User: The target is an antitoxin Xre/MbcA/ParS-like toxin-binding domain-containing protein from Pseudomonadota.

Target sequence: MTSNEDITSLTALVQRMVDESGNPQGFDARAWLDHWLVSAVPALGGRRPLDVLKEPAGLDLLRGVLLNAQSGTFS

Starting antibody Fv, numbered sequentially along each chain: VH: DVQLVESGGGLVQPGGSLRLSCTVSGIDVSYNLFTWVRQAPGKGLEYIGYITPLDSTKYADSVKGRFTISKDTSKNTVYLQMNSLRAEDTAVYYCARYDFDEPAYDLWGQGTLVTVSS VL: DIQMTQSPSTLSASVGDRVTITCQSSQNVYNNNRLSWYQQKPGKAPKLLIYWASTLQSGVPSRFSGSGSGTEFTLTISSLQPDDFATYYCAGFFSIPVATFGQGTKLEIK

Co-folded model of the target and the binder:
Amino acid sequence: MTSNEDITSLTALVQRMVDESGNPQGFDARAWLDHWLVSAVPALGGRRPLDVLKEPAGLDLLRGVLLNAQSGTFS
Amino acid sequence: DVQLVESGGGLVQPGGSLRLSCTVSGIDVSYNLFTWVRQAPGKGLEYIGYITPLDSTKYADSVKGRFTISKDTSKNTVYLQMNSLRAEDTAVYYCARYDFDEPAYDLWGQGTLVTVSS
Amino acid sequence: DIQMTQSPSTLSASVGDRVTITCQSSQNVYNNNRLSWYQQKPGKAPKLLIYWASTLQSGVPSRFSGSGSGTEFTLTISSLQPDDFATYYCAGFFSIPVATFGQGTKLEIK
């Protein structure tokens, strides 16, 4: 079951990564994540992250995908 | 093909309310970010607000507290509820899609005219 | 606070001319490159021409080009055609996905 805590946790991760990349001004981590969660993601075999969150250890998998993302990902 | 069609515009008195619809075909409202943009007669384009796939919203200061964006995924439609309307809200209202892969408003409807007048 | 200023406000030109429109912002756009250009004809919706400062949208003629970074951007039409007489808007993204539009440049036939 996807929870609001999971989405909040992922939003915080995205915001921290953007802050650390040196261009955080004006970035809306939640708006970006809301779209990413419903996108077909190649690193997930084309699955949508929102569906992956329903699986055991799904949150940990998504955190790993985000942490390995290249700097241009958060556009 | 993808199409956005706005409707619900018309003449309304100051202080009145009106709800606009943006009926979407060819893409799923559940997977896309939509914005409202308005254009007063003879003037430029003004961002109004957006709604994300997971229903997060944000608004321009000029409309915050008076306008609300929502959607009905079963009808594949985005709404703009406009309350406490003023003369300066008179404009053509467009809905548009923000494309995260081609970061811009890449799809637009043809607009619907709202006239706020006594 | 954020201002997008286009120049000129009105431009008269002839078919075949090279036309340049500039867009200047009061602060850097997101990643110095989140600027788009739109064309609008009377009674019609805006049409996206260029995103990412310089990338042509699919289906847009190659006579259109964009350049610039940070706070100053340029739209160029290399050889003006009859279909190009319109109003042009730049839009800067300072907080994705929120656009701030320039006031527009009306391109008229001379």

Expert: All structures and binding effects here are computed predictions, not measurements.

User: Would changing heavy-chain serine 56 to tyrosine and light-chain serine 95 to arginine give me a better binder?

Expert: Yes, a better predicted binder, and it becomes the working design. Heavy-chain Tyr56 trades serine's hydrogen bond with target Asp34 for packing against Arg30. Light-chain Arg95 hydrogen-bonds to the target backbone at Gln25 and Phe27, where serine only grazed Gly26. Either change could be responsible.

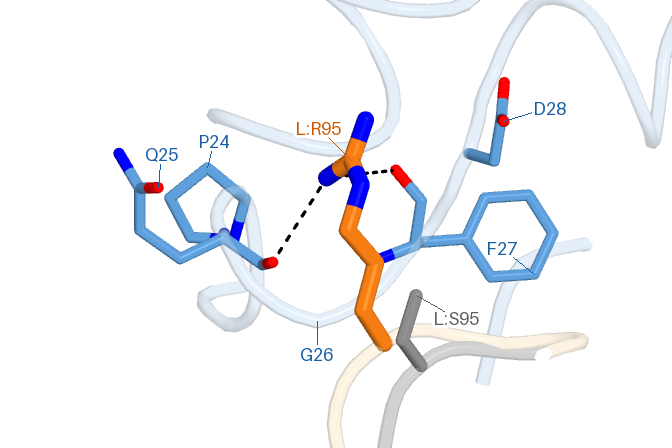
Light-chain serine 95 to arginine, old side chain gray and new orange, with target Pro24 through Asp28 in blue. The close-ups each come from a single predicted structure, whose polar contacts are dashed; some don't hold up in repeat predictions, and the text doesn't count them.

User: True or false: heavy-chain phenylalanine 100 to leucine would favor binding.

Expert: False; it is predicted to disfavor binding strongly. This CDR-H3 ring rests on the target helix at Ala31, Trp32 and His35. Leucine loses Ala31 and probably fits the aromatic residues less well.

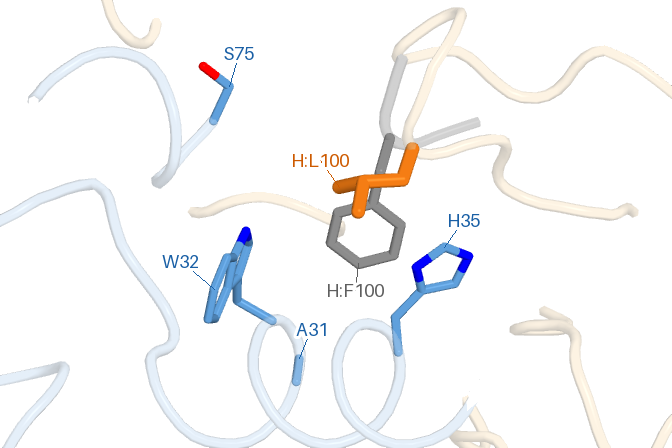
Heavy-chain phenylalanine 100 to leucine, beside target Ala31, Trp32 and His35.

User: Tell me if heavy-chain leucine 54 to threonine compromises binding.

Expert: Yes, predicted binding is compromised. Leucine in CDR-H2 lies against target Asp34 and Leu50. With threonine the antibody shifts, and the new residue meets target Ile7 and Arg30, while heavy-chain Tyr50 loses its hydrogen bond to target Asp28. Leucine's nonpolar bulk may steady the orientation.

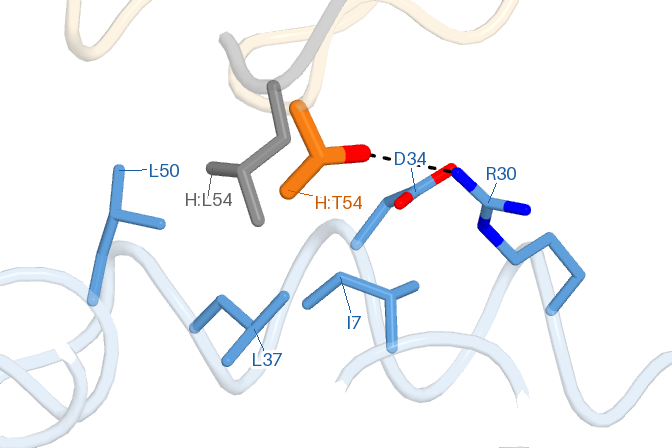
Heavy-chain leucine 54 to threonine, with the old binder overlaid on the new pose, near target Ile7, Arg30, Asp34 and Leu50.

User: After light-chain asparagine 31 to leucine, does the binder attach better?

Expert: No, it is modelled to attach about as before. Asparagine brushes target Ser75, and leucine settles against both Ser75 and Asn23. Light-chain Tyr30 and Arg95 give up some contact, perhaps cancelling the gain.

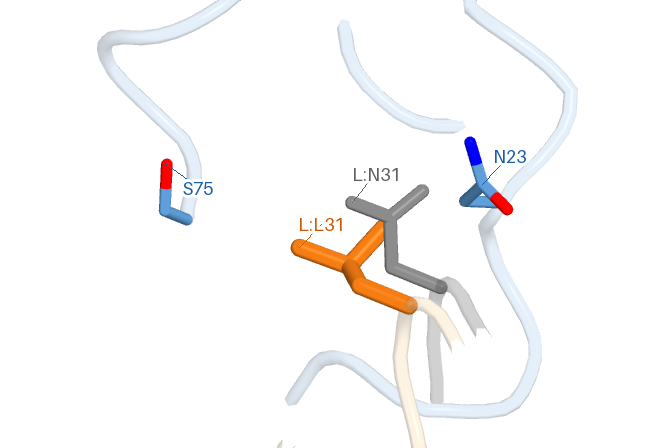
Light-chain asparagine 31 to leucine, beside target Asn23 and Ser75.

User: What is the expected affinity change for heavy-chain tyrosine 31 to glutamate?

Expert: None to speak of is predicted. Tyrosine leans on target Val38 and Arg48, whereas glutamate only skims His35 and Val38, so this CDR-H1 packing appears dispensable.

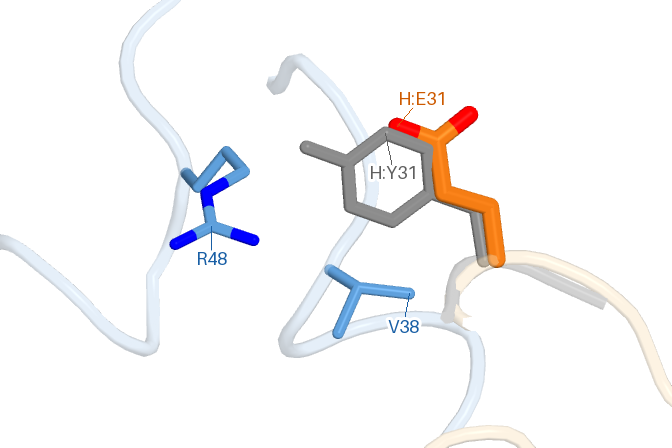
Heavy-chain tyrosine 31 to glutamate, beside target Val38 and Arg48.

User: Is heavy-chain phenylalanine 100 to serine, with light-chain proline 97 to valine, harmful or helpful?

Expert: Very harmful, by prediction. Serine leaves target Ala31 and Trp32 and hardly reaches His35, while valine, like proline, makes only glancing contact. The missing ring is the likelier cause, though the changes are not separated.

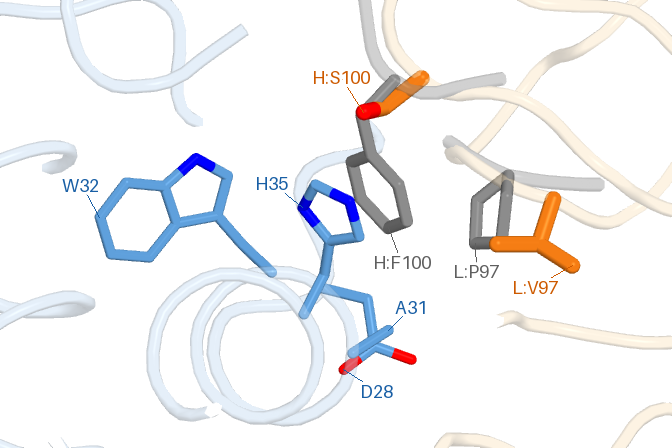
Heavy-chain phenylalanine 100 to serine and light-chain proline 97 to valine, near target Asp28, Ala31, Trp32 and His35.

User: Would heavy-chain tyrosine 50 to glutamate give me a better binder?

Expert: No, a worse one is predicted. Tyrosine hydrogen-bonds to target Asp28 and covers Ala31. Glutamate loses both and puts a negative charge beside that aspartate, probably repelling it. A new salt bridge from heavy-chain Lys58 to target Asp28 apparently cannot compensate.

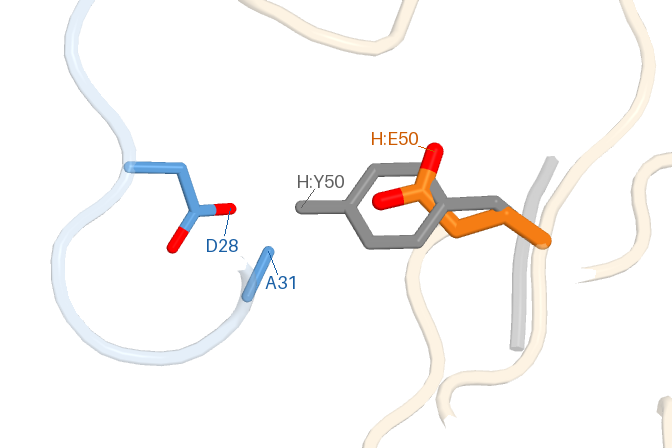
Heavy-chain tyrosine 50 to glutamate, beside target Asp28 and Ala31.

User: True or false: light-chain arginine 95 to serine plus isoleucine 96 to asparagine would favor binding.

Expert: False; predicted binding is essentially unaffected. Light-chain Ser95 bonds to the target backbone at Gly26 instead of Gln25 and Phe27, and light-chain Asn96 loses isoleucine's backbone bonds and packing. New hydrogen bonds from light-chain Tyr30 and Asn31 to target Asn23 may offset this.

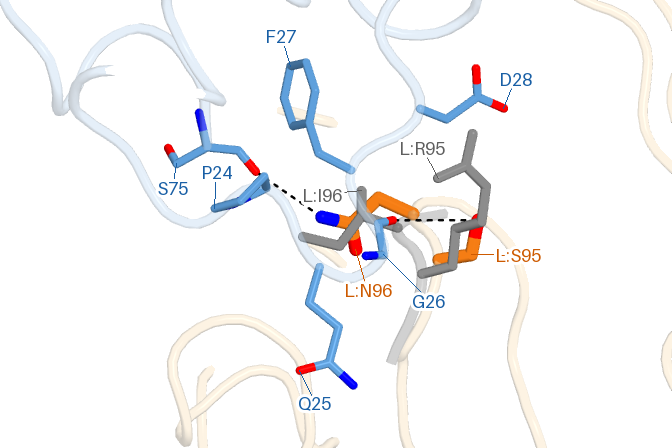
Light-chain arginine 95 to serine and isoleucine 96 to asparagine, along target Pro24 through Asp28.

User: Tell me if heavy-chain proline 53 to leucine, with light-chain arginine 95 to serine, compromises binding.

Expert: Yes, severely in the prediction. Leucine keeps target Val38 but swaps Asp34 for His35, and serine loses arginine's bonds to the target backbone. Nearby heavy-chain packing also rearranges, suggesting that proline's rigidity shapes CDR-H2.

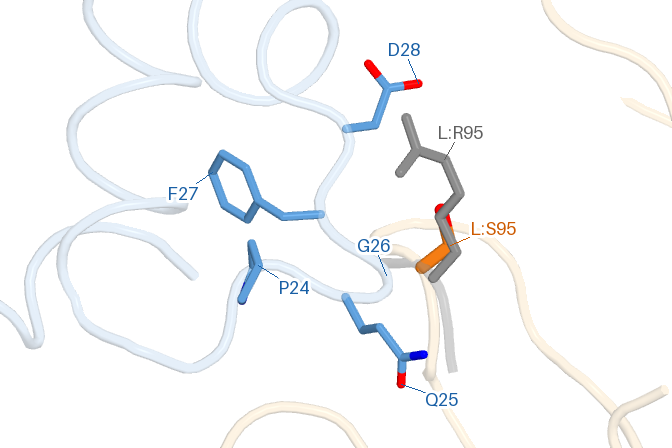
Light-chain arginine 95 to serine, along target Pro24 through Asp28.

User: After heavy-chain tyrosine 31 to methionine and light-chain asparagine 31 to histidine, does the binder attach better?

Expert: No, predicted attachment is about as before. Methionine retains target Val38 but releases Arg48, and histidine, like asparagine, touches the target only lightly. Both positions seem tolerant.

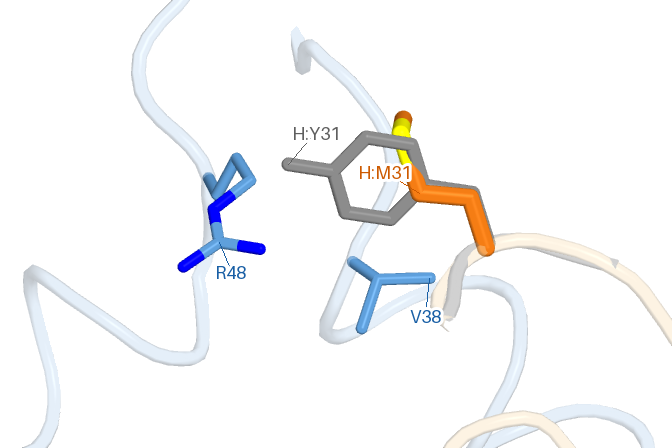
Heavy-chain tyrosine 31 to methionine, beside target Val38 and Arg48.

User: What is the expected affinity change for heavy-chain tyrosine 56 to arginine plus phenylalanine 100 to isoleucine?

Expert: A large predicted decrease. The changes remove rings that rest on the target helix between Arg30 and His35. This candidate cannot be placed reliably, so no new contacts explain the result.

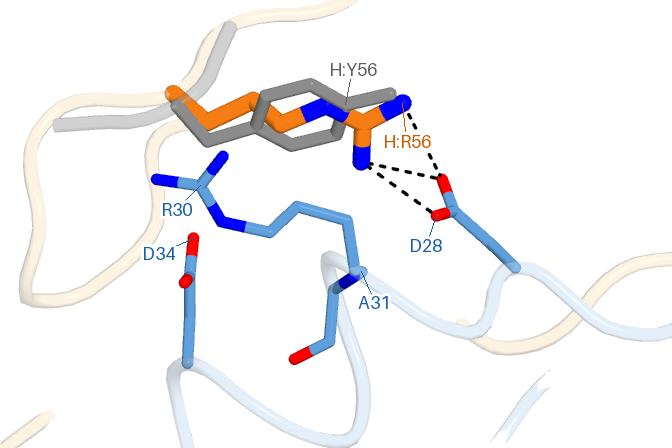
Heavy-chain tyrosine 56 to arginine, with target Asp28, Arg30, Ala31 and Asp34.

User: Is heavy-chain phenylalanine 100 to isoleucine alone harmful or helpful?

Expert: It is computed to be very harmful. Isoleucine keeps target His35 but loses Ala31 and Trp32. Hydrophobicity alone seems insufficient without a broad, flat ring.

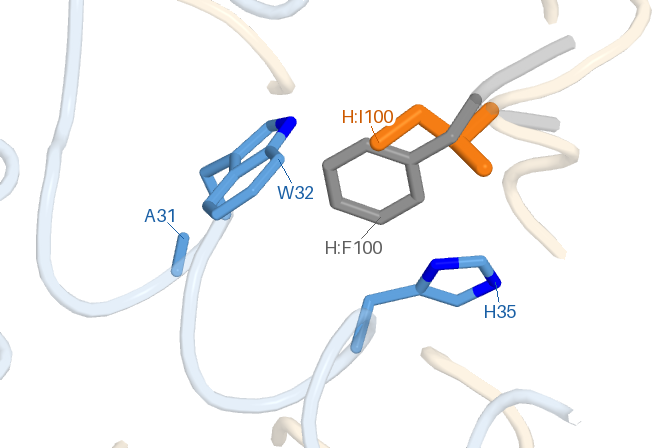
Heavy-chain phenylalanine 100 to isoleucine, beside target Ala31, Trp32 and His35.

User: Would light-chain isoleucine 96 to asparagine plus proline 97 to isoleucine give me a better binder?

Expert: Yes, a better predicted binder, and both changes join the working design. The contacts don't readily explain it. Asparagine gives up backbone bonds to target Gly26 and Asp28, and the new isoleucine, like proline, merely grazes target Ala31. Heavy-chain Tyr56 gains packing on that alanine, but light-chain Tyr30 loses contacts.

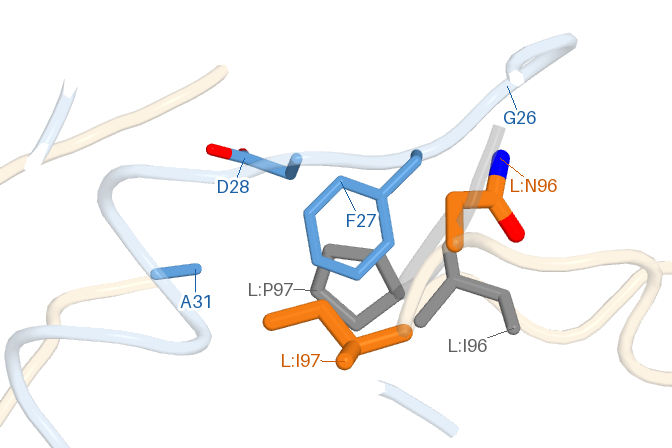
Light-chain isoleucine 96 to asparagine and proline 97 to isoleucine, near target Gly26, Phe27, Asp28 and Ala31.

User: True or false: heavy-chain tyrosine 50 to asparagine with light-chain tyrosine 30 to isoleucine would favor binding.

Expert: False; predicted binding falls far below the working design's. The heavy-chain tyrosine engages target Asp28 and Ala31, and the light-chain one target Ser75. Neither replacement holds a steady contact, probably for lack of reach.

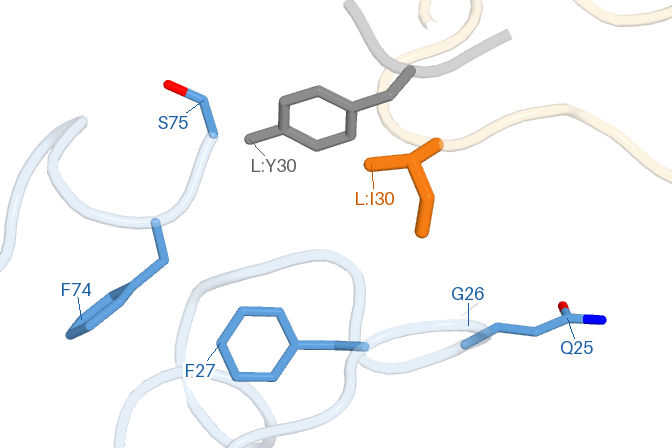
Light-chain tyrosine 30 to isoleucine, near target Gln25, Phe27, Phe74 and Ser75.

User: Tell me if heavy-chain tyrosine 50 to arginine, with light-chain arginine 95 to phenylalanine, compromises binding.

Expert: Yes, modelled binding suffers greatly. Heavy-chain Arg50 forms a salt bridge with target Asp28 but abandons Ala31. Light-chain Phe95 lies against target Gly26 and Phe27, losing arginine's hydrogen bond to Asn23. Complementary charge is evidently not enough, though either change could be at fault.

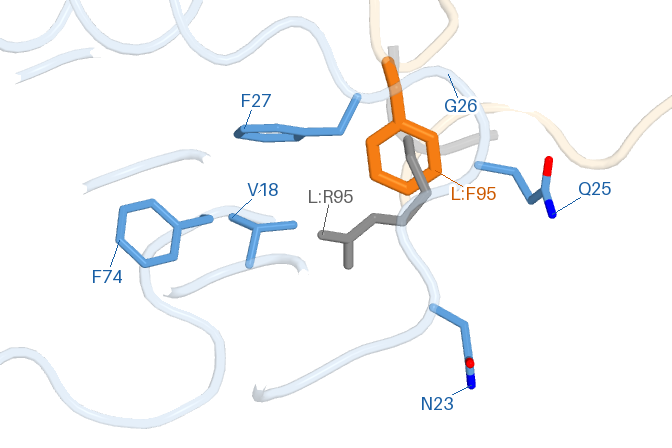
Light-chain arginine 95 to phenylalanine, near target Asn23, Gln25, Gly26 and Phe27.

User: After heavy-chain proline 53 to arginine and lysine 58 to phenylalanine, does the binder attach better?

Expert: No, it is predicted to attach far less well. Proline sits against target Asp34 and Val38, and lysine pairs with target Asp28. Losing either might matter, but the new complex is too uncertain to interpret.

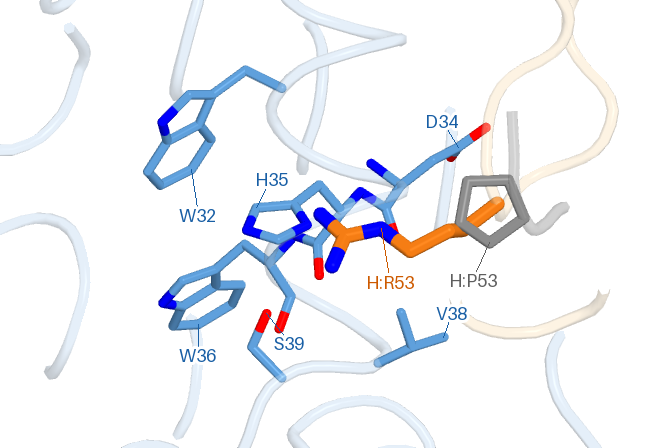
Heavy-chain proline 53 to arginine, overlaid on the earlier design's pose, near target Asp34, His35 and Val38.

User: What is the expected affinity change for light-chain arginine 95 to serine alone?

Expert: A predicted increase, making this the working design. Serine tucks against target Gly26, releasing Asn23, Gln25 and Phe27. Light-chain Tyr30 now hydrogen-bonds to the backbone of target Asn23, and the backbone of light-chain Asn28 bonds to target Gln25. The smaller residue may let CDR-L1 approach this loop.

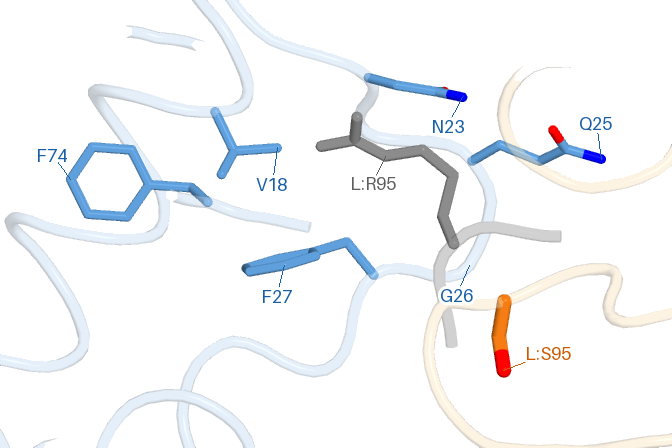
Light-chain arginine 95 to serine, near target Asn23, Gln25, Gly26 and Phe27.

User: Which design is best overall, and what does this target want?

Expert: The latest working design is best: VH: DVQLVESGGGLVQPGGSLRLSCTVSGIDVSYNLFTWVRQAPGKGLEYIGYITPLDYTKYADSVKGRFTISKDTSKNTVYLQMNSLRAEDTAVYYCARYDFDEPAYDLWGQGTLVTVSS VL: DIQMTQSPSTLSASVGDRVTITCQSSQNVYNNNRLSWYQQKPGKAPKLLIYWASTLQSGVPSRFSGSGSGTEFTLTISSLQPDDFATYYCAGFFSNIVATFGQGTKLEIK

Predicted to bind far better than the start, it carries heavy-chain Tyr56 and light-chain Asn96 and Ile97, with light-chain Ser95 restored. Only Ile97 separates it from the earlier neutral Ser95 and Asn96 candidate, so that isoleucine appears to help in this setting despite scant contact.

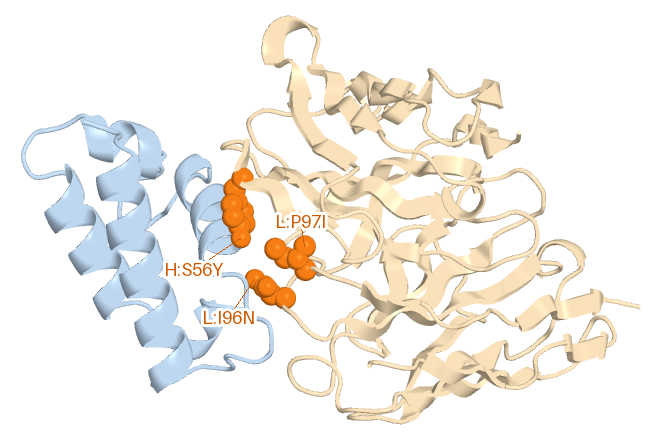
The final complex, target pale blue and binder pale orange, with side chains that differ from the start as orange spheres.

The predictions favor a heavy chain that covers the target helix: aromatic Phe100 against target Trp32 and His35, and Tyr50 and Tyr56, each hydrogen-bonding to target Asp28 while resting on Ala31. They also favor keeping heavy-chain Pro53 rigid and Leu54 nonpolar, beside Thr52 and its hydrogen bond to target Asp34.

On the light chain, they favor small Ser95 together with Asn96 and Ile97, with Tyr30 engaging the target loop around Asn23. Position 31 of either chain tolerates the changes tried. Avoid non-aromatic replacements at heavy-chain 100, negative charge at heavy-chain 50 and threonine at heavy-chain 54, and be wary of replacing heavy-chain Tyr50 or Pro53 at all.